Student: How can a binder satisfy a strand's polar backbone while also covering the greasy and charged side chains around it? That is the problem at this site on an oxidoreductase N-terminal domain-containing protein from Bacteroidota.

Target: MKIMNKTILLNKRPDGKPTLNDFKIISEEAPIPKDGEVLLKTVYVSVDPYLRGRMNDAKSYVPPFELNKPIQSGIIAEVMESKQANFKKGDFVSGILDWKEYQTSNGKGLVS

Starting minibinder: MYKLIPVELDLGDGVLDAVELELPNGSPVFVSDEGFLFRGLDLEAIVFDWETISDEEYREIKREERRILRRARRRRQ

Predicted structure:
């Protein structure tokens, strides 16, 4: 049985408060970490008011989310597999990550 | 105002101090210095939070969370 992975994409830019229709959910096979990578499983997703601003097509010192690309925010994740020395299976890490159930990372920007 | 209960979120070798609240649809939210935390990739809960919690309520919840956690931390010292 393949492990399926949910990813949440920006479907369209909300007008006012976001609704479910502003997002697109896709499902695909969970990624396999390459040498130097870790496989992360999302445990907590951090949501703050500034995320709404990134859904607009407006210039700021943080780039807006792109249509048909994953939403990103602070995420606390568990390391499910590791092919590097800095993080090991079972570690909890946080960083700015995609709204995916599973994702790979090279470890840059992650803290324990 | 929502009922806020202090909790410790288990992160393997450590814990994260937060306060738990329950949205009207039953979804738990964990409020911390990091923001409103949702367990897992729960878009329905996240969107429900955006629809239900006003900006003013968000600020009030954050103020109360800070008060609760500062009190808890002082008691440990």
């Amino acid at each position: 049985m393949k492990i399926m992975n949910k990813t949440i994409l920006l479907n369209k830019r909300p007008d006012g408060k976001p609704t479910l229709n502003d997002f697109k959910i896709i499902s695909e096979e969970a990624p396999i970490p390459k040498d130097g990578e870790v496989l992360l499983k999302t445990v907590y997703v951090s949501v703050d008011p500034y995320l709404r601003g990134r859904m607009n097509d407006a210039k700021s010192y943080v780039p807006p989310f792109e249509l048909n690309k994953p939403i990103q925010s602070g995420i606390i994740a568990e390391v499910m597999e590791s092919k590097q020395a800095n993080f090991k299976k079972g570690d909890f890490v946080s960083g700015i990550l995609d709204w995916k159930e599973y994702q790979t990372s090279n470890g840059k920007g992650l803290v324990s | 105002m929502y009922k806020l209960i202090p909790v410790e979120l288990d992160l393997g070798d450590g814990v994260l101090d937060a306060v738990e609240l329950e949205l009207p649809n039953g979804s738990p939210v964990f409020v911390s210095d990091e923001g409103f935390l949702f367990r897992g990739l729960d878009l329905e809960a996240i969107v429900f939070d955006w629809e239900t919690i006003s900006d003013e309520e968000y600020r009030e919840i954050k103020r109360e969370e800070r008060r609760i956690l500062r009190r808890a931390r002082r008691r440990r010292q």

Tutor: The structures and effects here are computed predictions, and real binding may differ. The binder's fourth strand pairs with the target strand from Val43 to Val47, while its first helix lies against target Leu20 and Phe23. Each trial mutates the current lead, the best binder so far, which is replaced only when a variant improves on it.

Student: Does the D49F/W50M/L69I variant bind more tightly than the starting design?

Tutor: Yes, it is predicted to bind more tightly, and it becomes the current lead. In the binder's first helix, Phe49 reaches target Val47, where Asp49 has no stable partner. Met50 gives up tryptophan's contact with target Phe23 but adds packing and a backbone hydrogen bond to target Arg52. Binder position 69 stays off the interface. Better nonpolar coverage may explain the gain, though no mutation is tested alone.

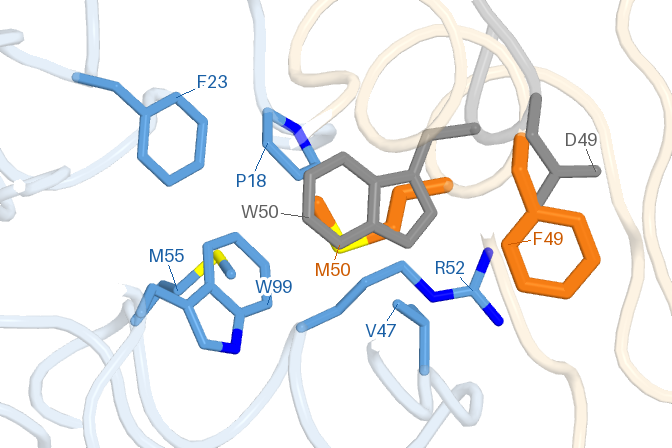
W50M and D49F near target Phe23, Val47 and Arg52, with old side chains gray, new ones orange and target residues blue. Dashes in these pictures mark polar contacts in a single prediction; the text follows the consensus of the predictions, so the two can differ.

Student: Is F36L/I46V/E51F likely to harm binding?

Tutor: Yes, it is predicted to be harmful. Binder Leu36 preserves the strand pairing, but the shorter Val46 loses target Val45. Binder Phe51 trades a backbone hydrogen bond to target Lys17 for contact with target Pro18 and Arg52, which may not repay those losses.

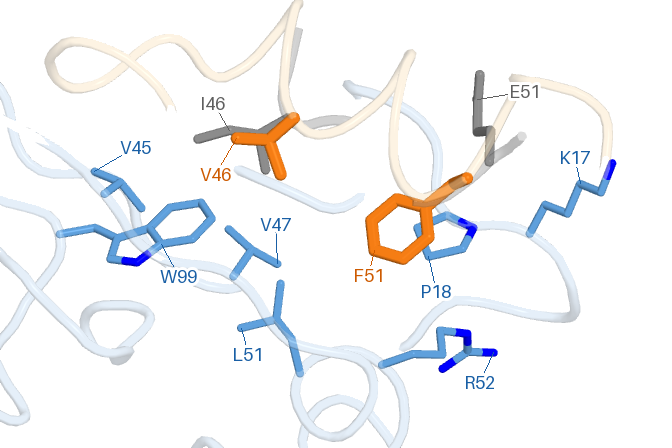
E51F and I46V near target Lys17, Pro18, Val45 and Arg52.

Student: What is G35S/L37M/L43Y likely to do to binding?

Tutor: It is expected to diminish it. Binder Met37 loses leucine's contact with target Ile76, and Ser35, like glycine, only grazes target Ser46. Binder Tyr43 keeps leucine's nonpolar neighbours and hydrogen-bonds to the backbone of target Leu20, so an added bond need not mean a better design.

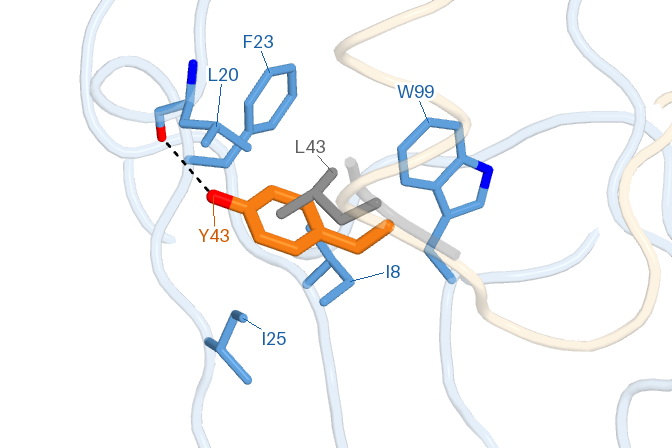
L43Y among target Ile8, Leu20, Phe23 and Ile25.

Student: In what direction, if any, would F38M/R39W/Y58G move binding?

Tutor: Predicted binding stays about level, so these mutations are not kept. Binder Met38 maintains the strand pairing, and Trp39 lies against target Val43 and Tyr44 without arginine's hydrogen bond. Gly58, in the binder's second helix, abandons target Asp48 and Pro49, but binder Phe36 picks up Asp48, perhaps compensating.

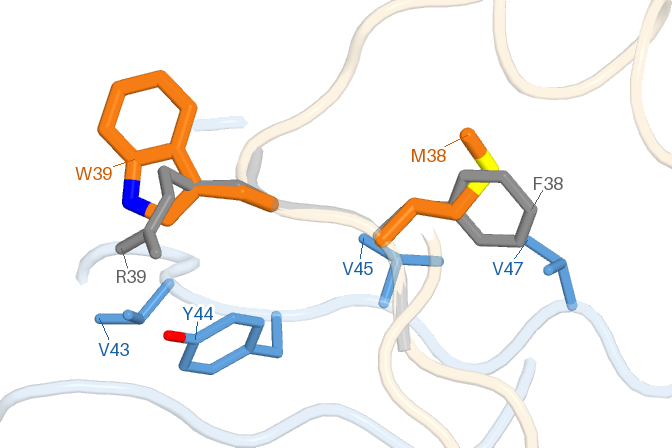
F38M and R39W beside target Val43, Tyr44, Val45 and Val47.

Student: Does L9F/E34W/F36Q improve or worsen binding?

Tutor: It greatly worsens predicted binding. Binder Phe9 still meets target Tyr44, Gln36 still pairs with target Val47, and Trp34 spreads onto target Gly74, Ile75 and Ser94. Meanwhile, binder Leu37 loses target Ile76, and binder Ile53 its bond to target Arg52. The bulky loop residue may disturb the fit, but the contacts hardly explain so large a drop.

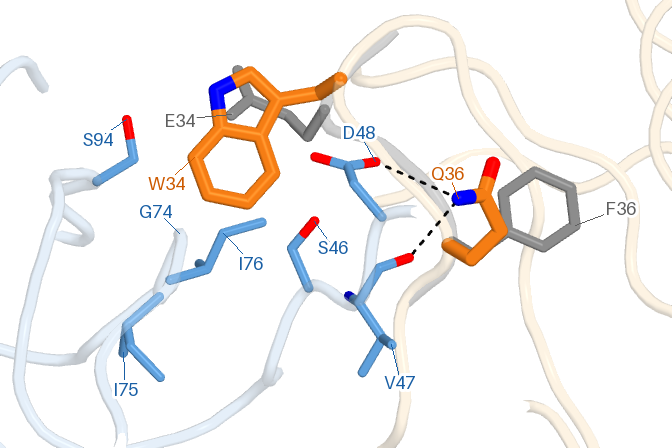
E34W and F36Q near target Ser46, Val47, Ile76 and Ser94.

Student: Does L11E/L37D/E44R bind more tightly than the current lead?

Tutor: No, modelled binding is far weaker. Binder Glu11 loses leucine's contact with target Phe92, while Asp37 hydrogen-bonds to target Ser46 but leaves Ile76. Binder position 44 still touches target Leu20. Carboxylates are costly to strip of water, so they probably suit this greasy surface poorly.

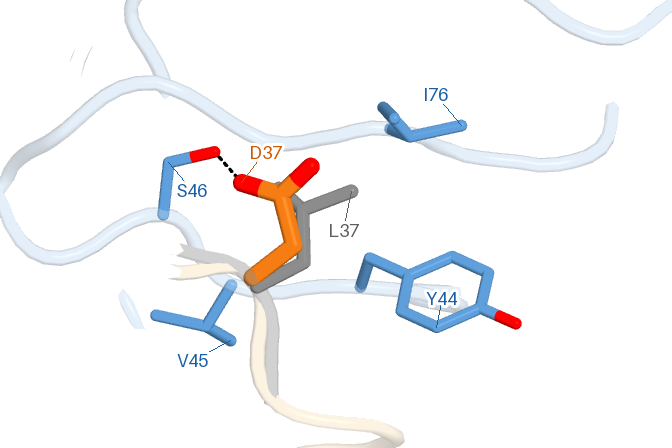
L37D beside target Tyr44, Ser46 and Ile76.

Student: Is L16I/L41N/I53F likely to be harmful?

Tutor: Yes, severely so in the prediction. The binder's loop residue Leu41 nestles among target Lys6, Ile8, Trp99, Lys100 and Glu101, whereas asparagine merely brushes the last of these. Binder Arg39 also loses target Tyr44. With contacts at binder positions 16 and 53 unchanged, the vacated pocket is the likeliest cause.

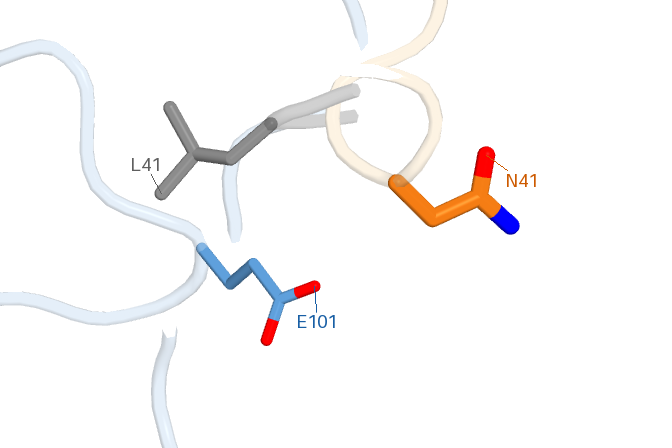
L41N near target Glu101, with the old binder laid onto the new pose.

Student: What would E34D/F38P/L43Y do to binding?

Tutor: It is predicted to diminish it sharply. Binder Asp34 loses target Ile76, and Tyr43 here loses target Phe23. Binder Pro38 retains a backbone bond to target Val45, but proline lacks an amide hydrogen and restricts the backbone, so it may strain the paired strand.

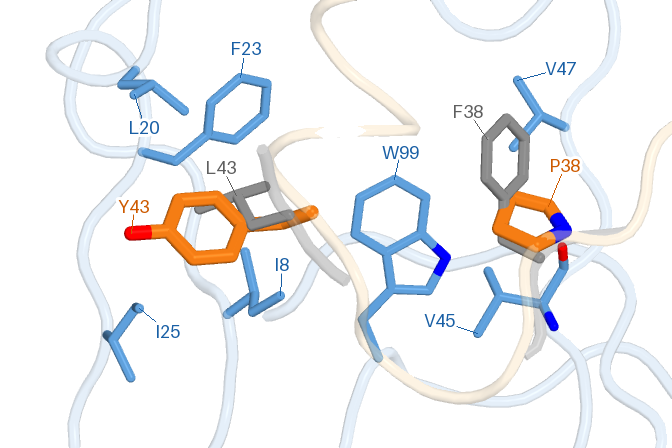
L43Y and F38P near target Leu20, Phe23, Val45 and Val47.

Student: Which way, if any, would L11Y/R39F/I53E move binding?

Tutor: Far downward, by prediction. In the current lead, Leu11 touches target Phe92, while Arg39 and Ile53 hydrogen-bond to target Tyr44 and Arg52, respectively. The variant cannot be placed reliably on the target, so its contacts offer no explanation.

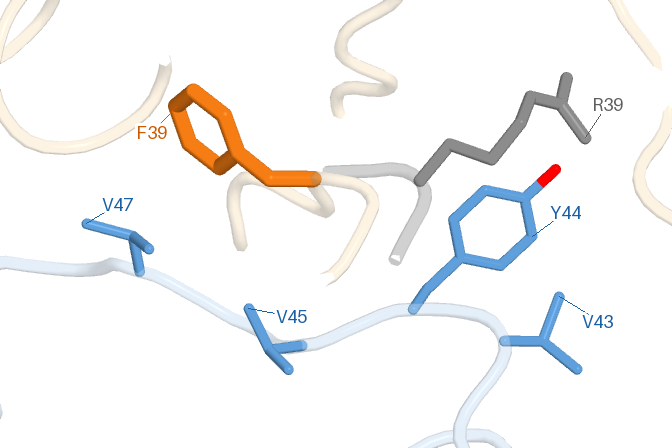
R39F with target Val43, Tyr44, Val45 and Val47.

Student: Can you tell me whether L9Q/F38L/E51R improves or worsens binding?

Tutor: It worsens computed binding. Gln9, in the binder's first strand, replaces packing against target Tyr44 with a hydrogen bond, and Leu38 keeps the strand pairing. Binder Arg51 adds packing against target Lys17 and Pro18, plus a bond to the latter's backbone. Reduced nonpolar cover on the tyrosine may outweigh those additions.

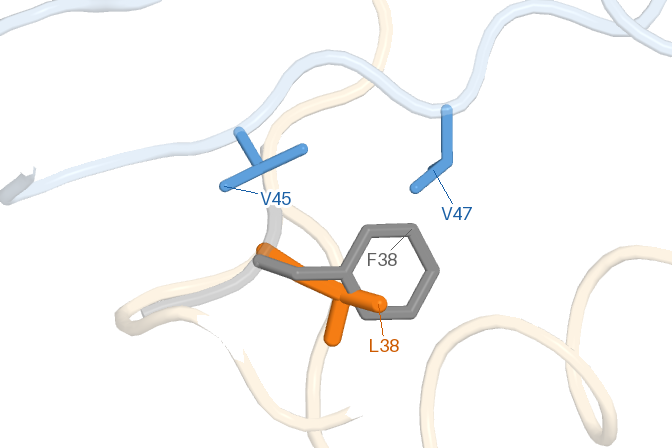
F38L beside target Val45 and Val47.

Student: Does F30Y/F49P/M50W bind more tightly than the current lead?

Tutor: No, binding is expected to be weaker. Binder Tyr30 stays against target Tyr44, and Trp50 regains target Phe23 but gives up Arg52. Binder Pro49 loses target Val47 and may distort the helix. This largely undoes the contacts gained in the first trial.

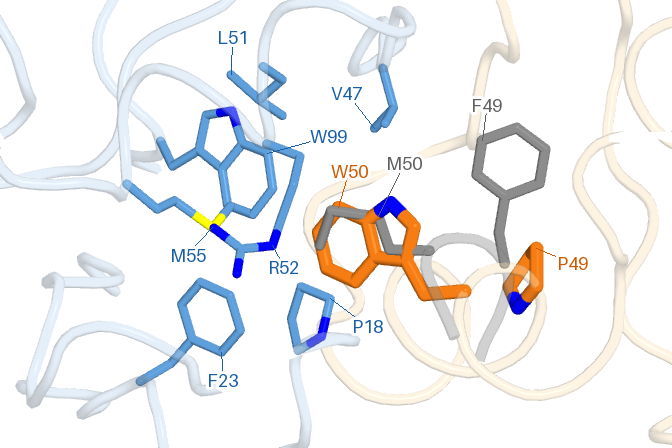
M50W and F49P near target Phe23, Val47, Arg52 and Met55.

Student: Is G12F/R39Y/E44F likely to harm binding?

Tutor: Yes, the predicted harm is large. In the current lead, Gly12 skims target Phe92, Arg39 bonds to target Tyr44, and Glu44 rests on target Leu20. No trustworthy arrangement emerges for the variant, so whether the new rings crowd these places is unknown.

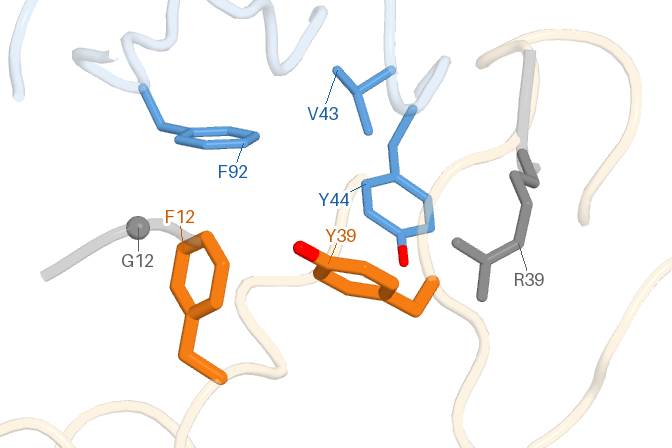
R39Y and G12F near target Val43, Tyr44 and Phe92, with the variant laid onto the earlier design's pose.

Student: What is L9F/M50F/E51A likely to do?

Tutor: Diminish binding, according to the prediction. Binder Phe9 and Ala51 preserve the old contacts, and Phe50 keeps methionine's partners while adding target Leu51. Binder Ile46 does lose target Val45. A rigid ring may fit less comfortably than flexible methionine, but the contacts give no clear cause.

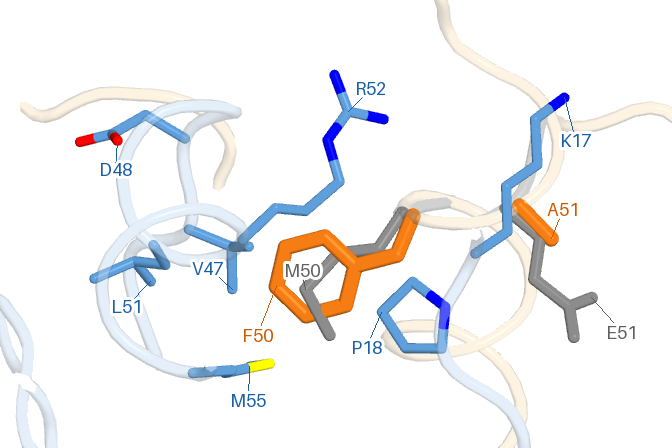
M50F and E51A near target Lys17, Pro18, Leu51 and Arg52.

Student: In what direction, if any, would F36L/L37R/R39K move binding?

Tutor: Steeply downward in the model. All three lie in the binder's pairing strand. Leu36 loses the backbone bond to target Val47, Arg37 loses leucine's packing against target Tyr44, Ser46 and Ile76, and Lys39 touches that tyrosine without bonding. Since F36L keeps its pairing in the second trial, charge at position 37 is a plausible culprit.

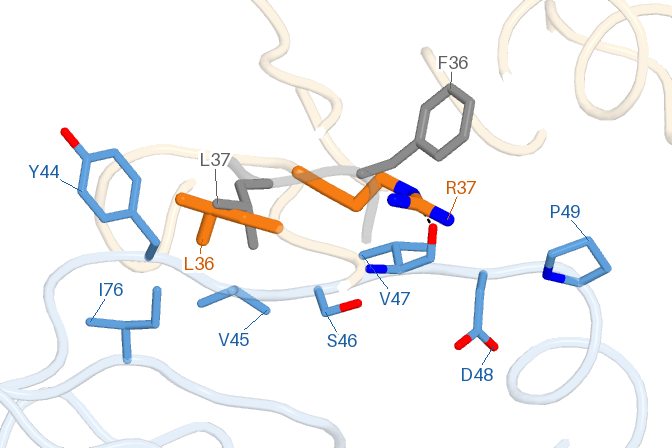
L37R and F36L near target Tyr44, Ser46, Val47 and Ile76.

Student: Does F30V/E51K/I53E improve or worsen binding?

Tutor: It is predicted to worsen it. The binder's smaller Val30 scarcely reaches target Tyr44, and binder Leu9 loses that ring too, suggesting that these side chains support each other. Binder Lys51 keeps the backbone bond to target Lys17, while Glu53 switches its own from target Arg52 to Lys17.

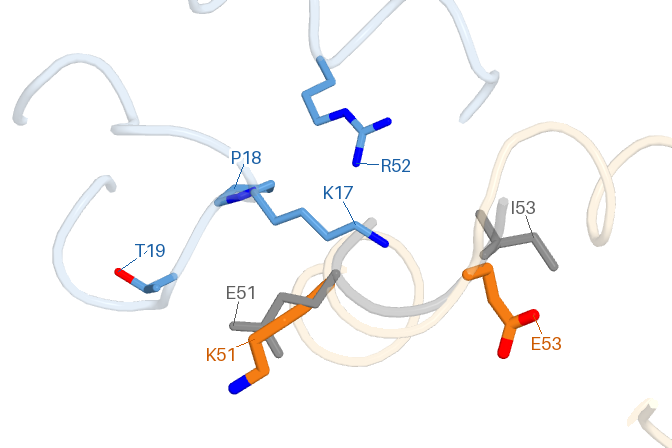
E51K and I53E near target Lys17, Pro18 and Arg52.

Student: Does F36L/G40V/L43W bind more tightly than the current lead?

Tutor: No, predicted binding is much weaker, with no dependable placement on the target. In the current lead, Phe36 and Gly40 bond to opposite ends of the target strand, and Leu43 fills a nonpolar patch. Valine may not tolerate glycine's backbone shape, and tryptophan may be too big, but both ideas are conjecture.

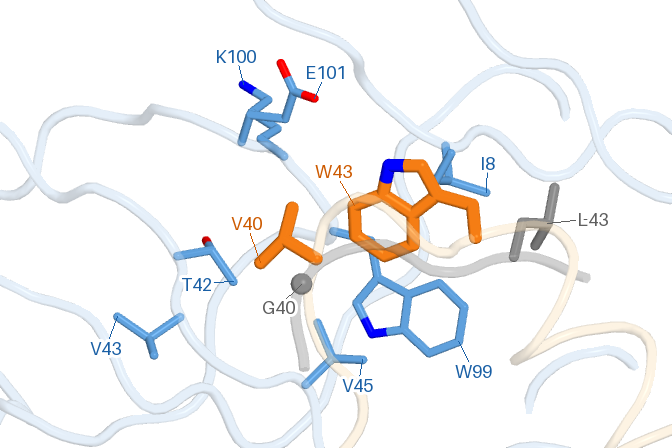
L43W and G40V with target Ile8, Val43 and Trp99.

Student: Is L11E/F36L/D55T likely to be harmful?

Tutor: Yes, it is expected to be very harmful. Asp55, in the binder's second helix, forms a salt bridge with target Arg52 that threonine cannot replace. Binder Leu36 stays paired, while Glu11 puts a charge against target Phe92. Both changes in charge could contribute.

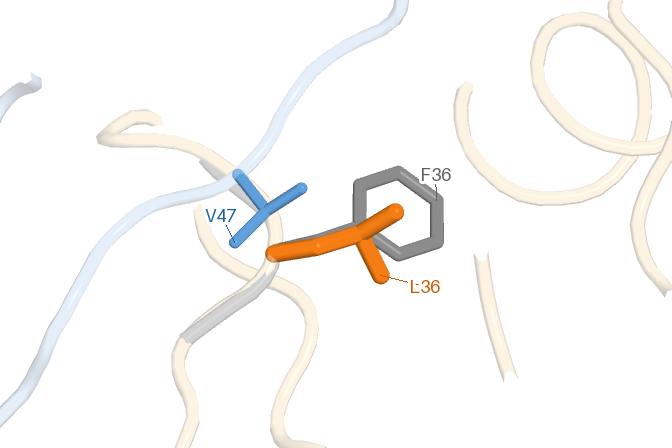
F36L beside target Val47.

Student: What is E51Q/T52V/E64R likely to do to binding?

Tutor: It is predicted to enhance it, and this variant becomes the current lead. Binder Gln51 keeps the backbone bond to target Lys17, now packs against it, and bonds to the backbone of target Pro18. Binder positions 52 and 64 have no lasting target contact before or after. Glutamine may be responsible, but Arg51 makes similar contacts in a poorer variant, so the accompanying mutations may matter.

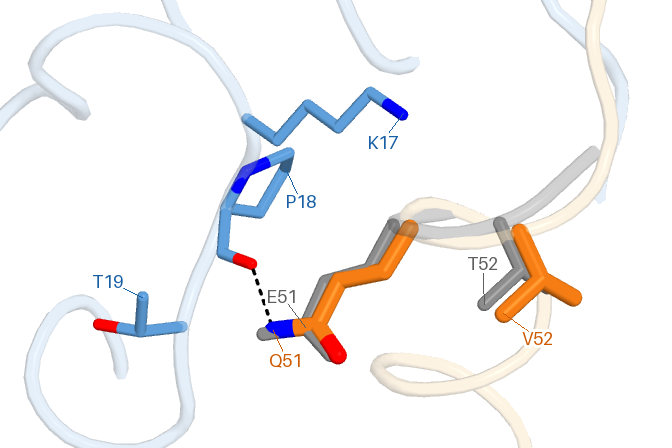
E51Q and T52V near target Lys17, Pro18 and Thr19.

Student: Which design is best overall?

Tutor: The one combining D49F/W50M/L69I with E51Q/T52V/E64R. It is predicted to bind far better than the start, with a confidently modelled interface.

Final sequence: MYKLIPVELDLGDGVLDAVELELPNGSPVFVSDEGFLFRGLDLEAIVFFMQVISDEEYREIKRRERRIIRRARRRRQ

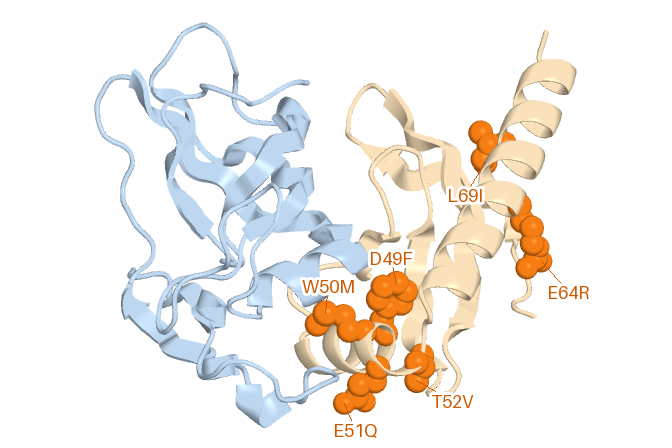
The whole final complex, with the target pale blue, the binder pale orange and side chains that differ from the start as orange spheres.

Student: So what does this target want from a binder?

Tutor: The predictions favor backbone pairing from binder Phe36, Phe38 and Gly40 to target Val47, Val45 and Val43, surrounded by nonpolar packing. Binder Leu9, Phe30 and Leu37 cover target Tyr44, to which binder Arg39 hydrogen-bonds. Leucines at binder positions 11, 41 and 43 meet target Phe92, Trp99 and Phe23, respectively, while binder Ile46, Phe49 and Met50 gather around target Val47. At the polar rim, the favored design sets Gln51 against target Lys17 and Pro18, and an acidic Asp55 against target Arg52.

They disfavor charged or polar replacements for binder leucines 9, 11, 37 and 41, proline at 38 or 49, and aromatic rings at 43 or 50. Positions 38, 39 and 58 show some latitude in one combination. Because the mutations always come in groups, each single-position preference remains an inference.